How does a binder grip a surface where greasy side chains lie among charged ones, mostly along β-strands? It has to cover the nonpolar patches while compensating the polar groups it strips of water. That is the problem posed by the GRAM domain of sterol 3-beta-glucosyltransferase from Glomerella lagenarium.

The target sequence is: RFRAHFALPETEKLQATYFGHILRVLPLYGKIYISDKSFCFRSLLPGTRTKLILPLKDIENVDKEKGFRFGYSGLVVVIRGHEEIFFEFGQAEVRDDCAVTLLQ

The starting nanobody is: QVQLVESGGGVVQPGRSLRLSCAASGFTLRFYSTGWYRQAPGKQRELVASITGFRISTYYADSVKGRFTISRDNSKNTMYLQMNSLKPEDTAVYYCAKLESKYFPNPENVWGQGTQVTVSS

Predicted structure:
Amino acid sequence: RFRAHFALPETEKLQATYFGHILRVLPLYGKIYISDKSFCFRSLLPGTRTKLILPLKDIENVDKEKGFRFGYSGLVVVIRGHEEIFFEFGQAEVRDDCAVTLLQ
Amino acid sequence: QVQLVESGGGVVQPGRSLRLSCAASGFTLRFYSTGWYRQAPGKQRELVASITGFRISTYYADSVKGRFTISRDNSKNTMYLQMNSLKPEDTAVYYCAKLESKYFPNPENVWGQGTQVTVSS
């Protein structure tokens, strides 16, 4: 099911999933999937089709930040080539666990 | 709806300065890589400067390093390009852009309409 959402090879093993928001125009609720080779996100908000497929090898680093919304915790995914993608989580513990998983 | 509106272009003599502004609406500049491009007559649009959202890392083309400075005022959701020591070679239409990631389906940069900068004697 994970692989079908993102058209990924059958050899990729799903390691973890997290609920959170991607910050684009507005915070967009969805599900993060981390496999042994990919960081993926798909929106769960009805009527939206946002998907992100990011090879782990392209991630330079992750940084913990305050969220855009009060009380939220942020995670900045830093990509080689001067690109950043920002995620927001309702709980700092979920953000922290996601960051640890990405750095392994 | 996402919009970028450039302003501040004009005609100036070599050695003078201009400050370009890019007012953004419909999205928060802080969360995106954004930048300035320019296109001279008969040439391709080229990246001049860019800035990332959270780490606030900057990039400059070699032709403008030390002369141009990119910055943002997040409270006004506005990006700037300070252009010092202008040369005739800097003559172009300048565009601000919201840079979309290739890691999304159907990535498309969002462009402003451009502001003309002309450097001549």
């Amino acid at each position: 099911r994970f692989r079908a959402h993102f058209a990924l090879p059958e050899t990729e093993k799903l390691q973890a999933t997290y609920f959170g928001h991607i910050l684009r125009v507005l915070p967009l609720y969805g599900k993060i999937y981390i496999s042994d080779k990919s960081f993926c996100f798909r929106s769960l908000l009805p009527g939206t089709r946002t998907k992100l497929i990011l090879p782990l090898k392209d991630i330079e680093n992750v940084d913990k930040e305050k969220g855009f919304r009060f009380g939220y915790s942020g995670l900045v995914v830093v990509i080689r080539g001067h690109e950043e993608i920002f995620f927001e989580f309702g709980q700092a513990e979920v953000r922290d666990d996601c960051a640890v998983t990405l750095l392994q | 709806q996402v919009q970028l509106v450039e302003s501040g272009g004009g005609v100036v003599q070599p050695g003078r300065s201009l400050r370009l502004s890019c007012a953004a609406s419909g999205f928060t500049l802080r969360f995106y890589s954004t930048g300035w491009y320019r296109q001279a007559p008969g040439k391709q649009r080229e990246l001049v400067a860019s800035i990332t959202g959270f780490r606030i890392s900057t990039y400059y083309a070699d032709s403008v390093k030390g002369r141009f400075t990119i910055s943002r005022d997040n409270s006004k959701n506005t990006m700037y390009l300070q252009m010092n020591s202008l040369k005739p070679e800097d003559t172009a239409v300048y565009y601000c852009a919201k840079l979309e990631s290739k890691y999304f389906p159907n990535p498309e940069n969002v462009w402003g309409q451009g502001t003309q900068v002309t450097v001549s004697s």

All structures and binding changes here are computed from predicted interfaces, not measured. Residues are numbered sequentially along each chain, not by an antibody scheme, and each round mutates the parent sequence, the best binder so far.

What does F54I do in CDR2, where the binder's Phe54 rests on the target's Glu65, Val76 and Phe86? It is expected to make little difference. Isoleucine keeps Glu65, Val76 and a backbone hydrogen bond to target Glu84 but loses Phe86, so the ring appears dispensable.

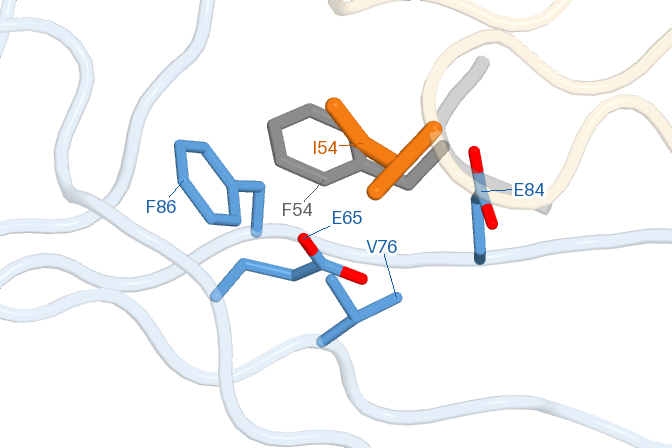
F54I, with the old side chain gray, the new one orange, and target Glu65, Val76, Glu84 and Phe86 blue. The close-ups each come from a single predicted structure, whose polar contacts are dashed; the discussion ignores those that don't recur across predictions.

What about I56N+F104V, when Ile56 has no lasting partner and Phe104, in CDR3, lies against the target's Ile22, Arg24, Thr50, Lys51 and Leu52? Predicted binding stays about level, and the pair is not kept. The model cannot place this variant reliably, so contacts offer no explanation.

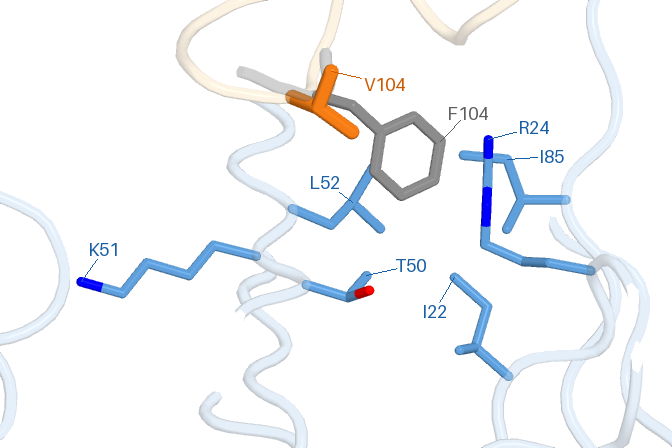
F104V beside target Ile22, Arg24, Thr50, Lys51 and Leu52.

In CDR1, Ser33 only grazes the target's His82, Glu83 and Glu84, so what comes of S33Y? It is expected neither to help nor to hurt. Tyrosine leans on His82 and hydrogen-bonds to it, perhaps only repaying the cost of displacing water.

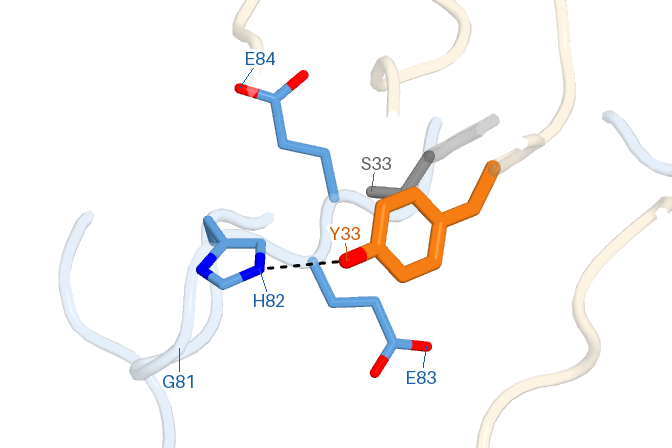
S33Y near target His82, Glu83 and Glu84.

And S33Y+F54P, which changes that serine together with the phenylalanine whose backbone bonds to target Glu84? This pair is expected to hurt. No dependable structure emerges, but since S33Y alone is neutral, suspicion falls on proline, which lacks an amide hydrogen and restricts the backbone as isoleucine does not.

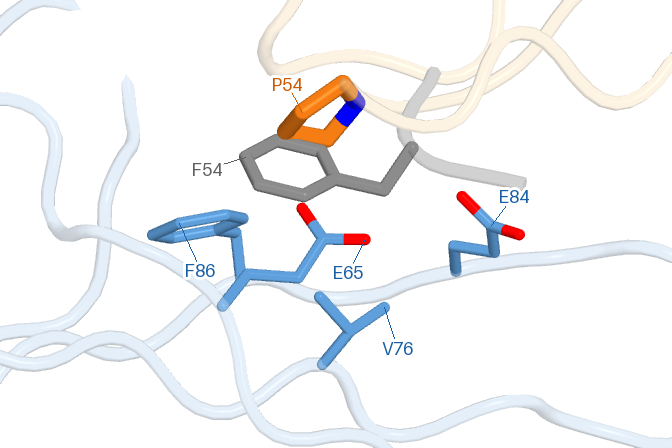
F54P with target Glu65, Val76, Glu84 and Phe86.

How does E100Q+Y103H fare? The binder's Glu100 forms a salt bridge with target Arg24, while its Tyr103 lies across the target's Ile53, Leu54, Pro55 and Ile79 and hydrogen-bonds to Asp58. The model expects the change to hurt. The resulting arrangement is uncertain, and either the lost charge or the smaller ring could be responsible.

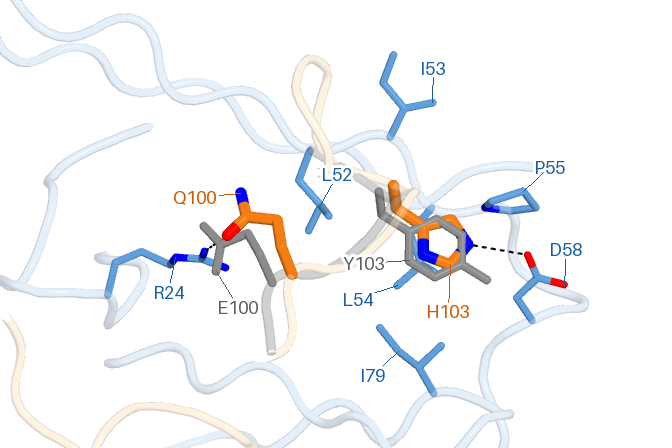
E100Q+Y103H with target Arg24, Ile53, Pro55, Asp58 and Ile79.

What follows from F27V+S33N, given that Phe27 holds nothing steadily and Ser33 only brushes the target? Together they are expected to help, and both enter the parent sequence. Asn33 settles against target Glu83, while Val27 still has no stable partner. A closer fit or a shift in CDR1 might explain the gain, but neither mutation can claim it alone.

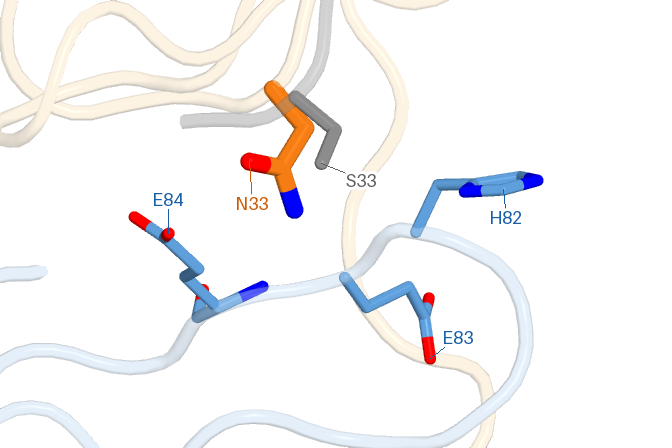
S33N beside target His82, Glu83 and Glu84.

What if E100Q+N106E alters both the partner of target Arg24 and an asparagine with no regular contact? The combination is expected to hurt. Gln100 keeps only a hydrogen bond to Arg24, Glu106 finds no partner, and the binder's Lys98 now sits near that arginine. Plausibly the acid at 100 is needed to offset these positive charges, though Glu106 may contribute.

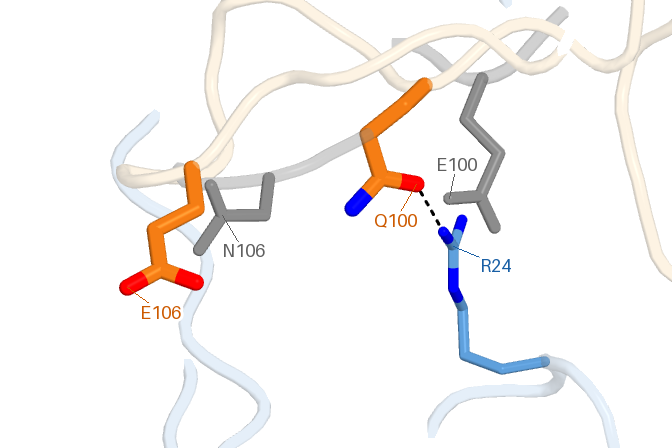
E100Q+N106E with target Arg24.

How does the target take Y103W, where tyrosine bonds to its Asp58 and the backbone of its Ile53? Tryptophan is expected to hurt. Without a trustworthy structure, we can only infer that tyrosine's size and hydroxyl suit this spot, as the earlier histidine variant also suggests.

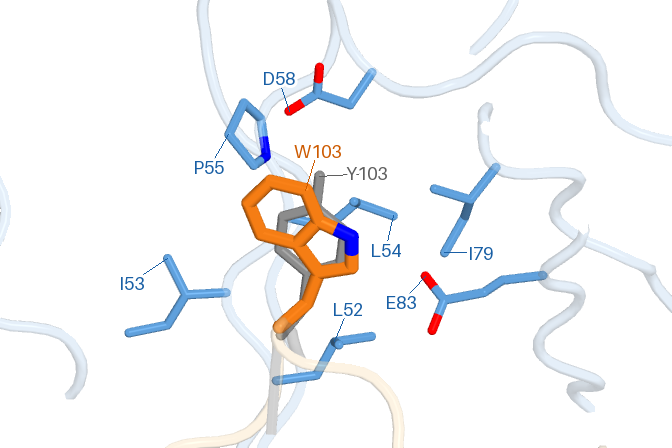
Y103W among target Ile53, Leu54, Pro55, Asp58 and Ile79.

What happens with N33Y+E100D, at residues touching the target's Glu83 and Arg24 respectively? These mutations are expected to hurt. Tyr33 meets target His82 and Glu83, and Asp100 keeps the salt bridge but no longer nestles against Arg24. The shorter acid may hold the arginine less comfortably.

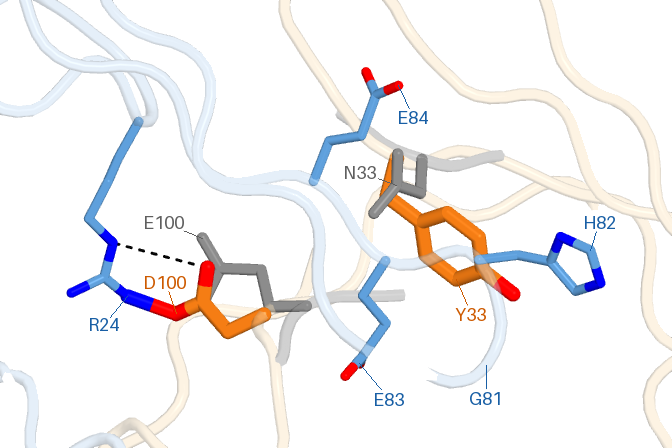
N33Y+E100D with target Arg24, His82 and Glu83.

Then what does N33Y do alone, replacing the asparagine next to target Glu83? Expected binding hardly moves, and Asn33 stays. Tyrosine merely skims target His82. The comparison points to E100D as the previous round's liability, suggesting that reach matters at 100 as well as charge.

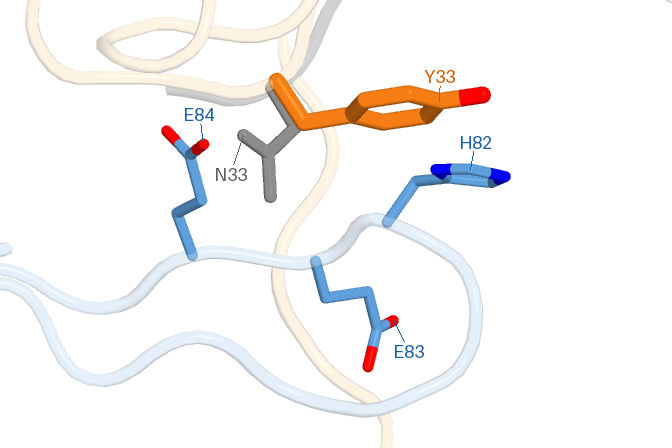
N33Y near target His82, Glu83 and Glu84.

What would you expect of Y32F+S57R? The binder's Tyr32 hydrogen-bonds to the backbone of target Arg24 and Val25, and its Ser57 scarcely reaches target Glu84. The pair is expected to help greatly, and both mutations are carried forward. Phe32 gives up those bonds and lies against the target's Leu23, Arg24 and Val25, while Arg57 forms a salt bridge with target Glu60. Better nonpolar burial and charge pairing are both plausible causes, and this round cannot separate them.

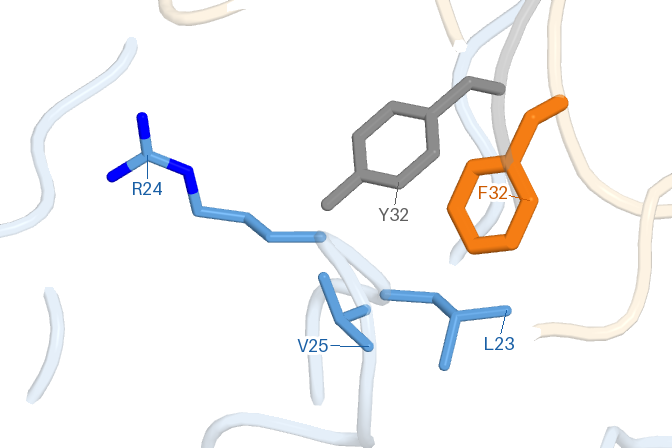
Y32F beside target Leu23, Arg24 and Val25.

The binder's Pro105 rests on target Lys51, so what does P105D bring? It is expected to hurt. Aspartate keeps that contact and adds a backbone hydrogen bond to Lys51 and a salt bridge with target Arg49, so the local contacts do not explain the loss. Proline may brace the loop, and elsewhere the binder's Phe31 leaves target Leu23 and Phe86.

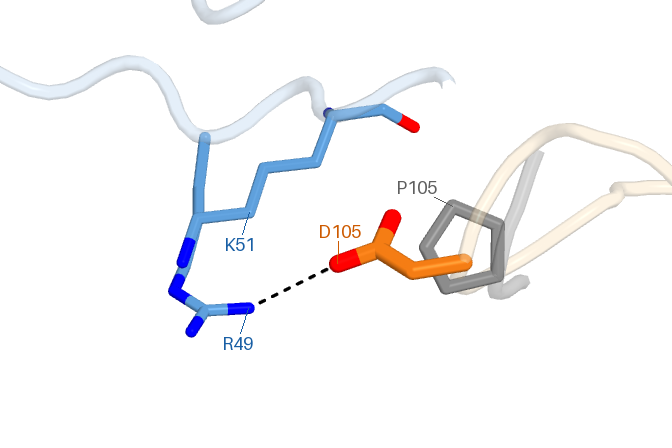
P105D with target Arg49 and Lys51.

What of S101P, where serine hydrogen-bonds to the target's Glu83 and touches its Ile85? Proline is expected to help, and it joins the parent sequence. It keeps only the Ile85 contact, but the binder's Tyr103 regains a backbone bond to target Ile53 that disappeared with Y32F+S57R, and its Thr58 and Tyr59 engage target His82. A stiffer CDR3 probably outweighs the lost hydrogen bond.

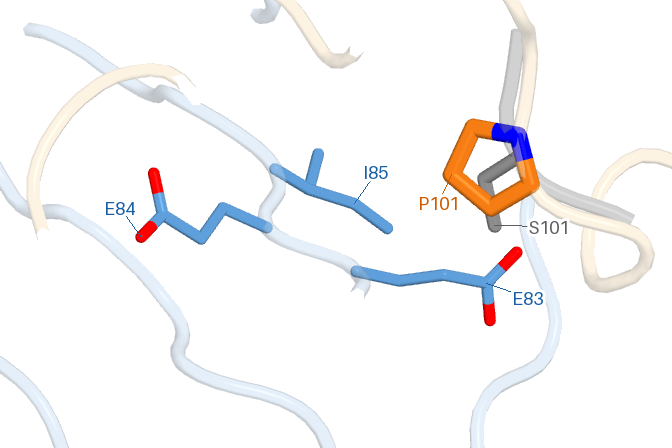
S101P near target Glu83, Glu84 and Ile85.

What if N33S+R57S restores two original serines, where Asn33 engages the target's Glu83 and Glu84 and Arg57 pairs with its Glu60? No real change is expected, and the parent sequence stands. Ser33 makes only glancing contact, and Ser57 hydrogen-bonds to target His82. Unless the reversions cancel, this hints that Val27 and Phe32 matter more than the mutations they arrived with.

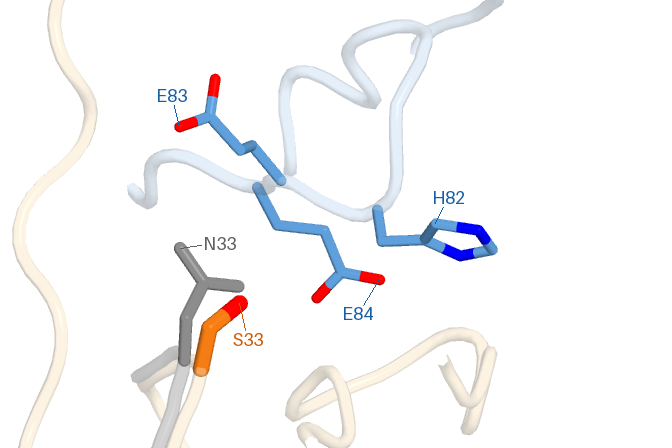
N33S beside target His82, Glu83 and Glu84.

How does E100D+P105V turn out, changing the residues that meet target Arg24 and Lys51? It is expected to hurt badly. Asp100 retains the salt bridge, and Val105 touches target Lys51 and Ile53 and bonds to the Lys51 backbone, but the binder's Val27 and Phe32 lose target Val25. A shortened acid and a loosened loop may compound each other, in keeping with earlier rounds.

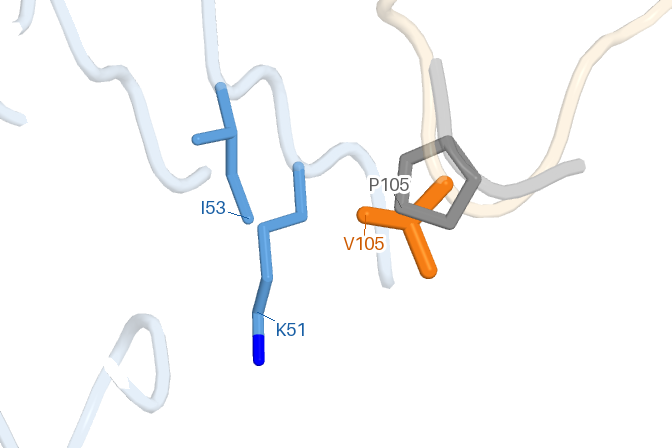
P105V with target Lys51 and Ile53.

The best design carries F27V+Y32F+S33N+S57R+S101P and is predicted to bind far better than the start, with a confidently modelled interface. Its sequence is: QVQLVESGGGVVQPGRSLRLSCAASGVTLRFFNTGWYRQAPGKQRELVASITGFRIRTYYADSVKGRFTISRDNSKNTMYLQMNSLKPEDTAVYYCAKLEPKYFPNPENVWGQGTQVTVSS

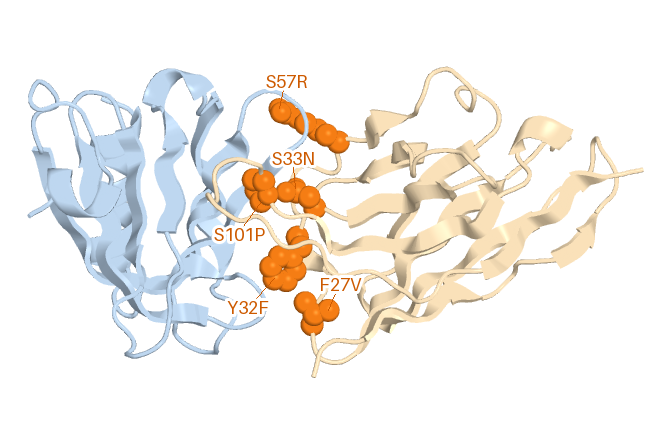
The final complex, with the target pale blue, the binder pale orange and the mutated side chains as orange spheres.

So what does this target want? In the binder's CDR3, the predictions favor a full-length glutamate at 100 for target Arg24, tyrosine at 103 for target Ile53 and Asp58, and prolines at 101 and 105. In CDR1 they favor nonpolar side chains, Val27 and Phe32, around target Val25, although neither is tested alone. CDR2 holds target Glu84 through backbone hydrogen bonds and offers Arg55 to target Glu60 and Asp63. Binder positions 33 and 57 appear permissive, and 54 accepts isoleucine as well as phenylalanine.

The predictions argue against shortening or neutralizing the binder's Glu100, exchanging its Tyr103 for another ring, replacing its Pro105 or putting proline at 54. Here, snug fit and loop shape seem to count for more than an extra hydrogen bond or salt bridge.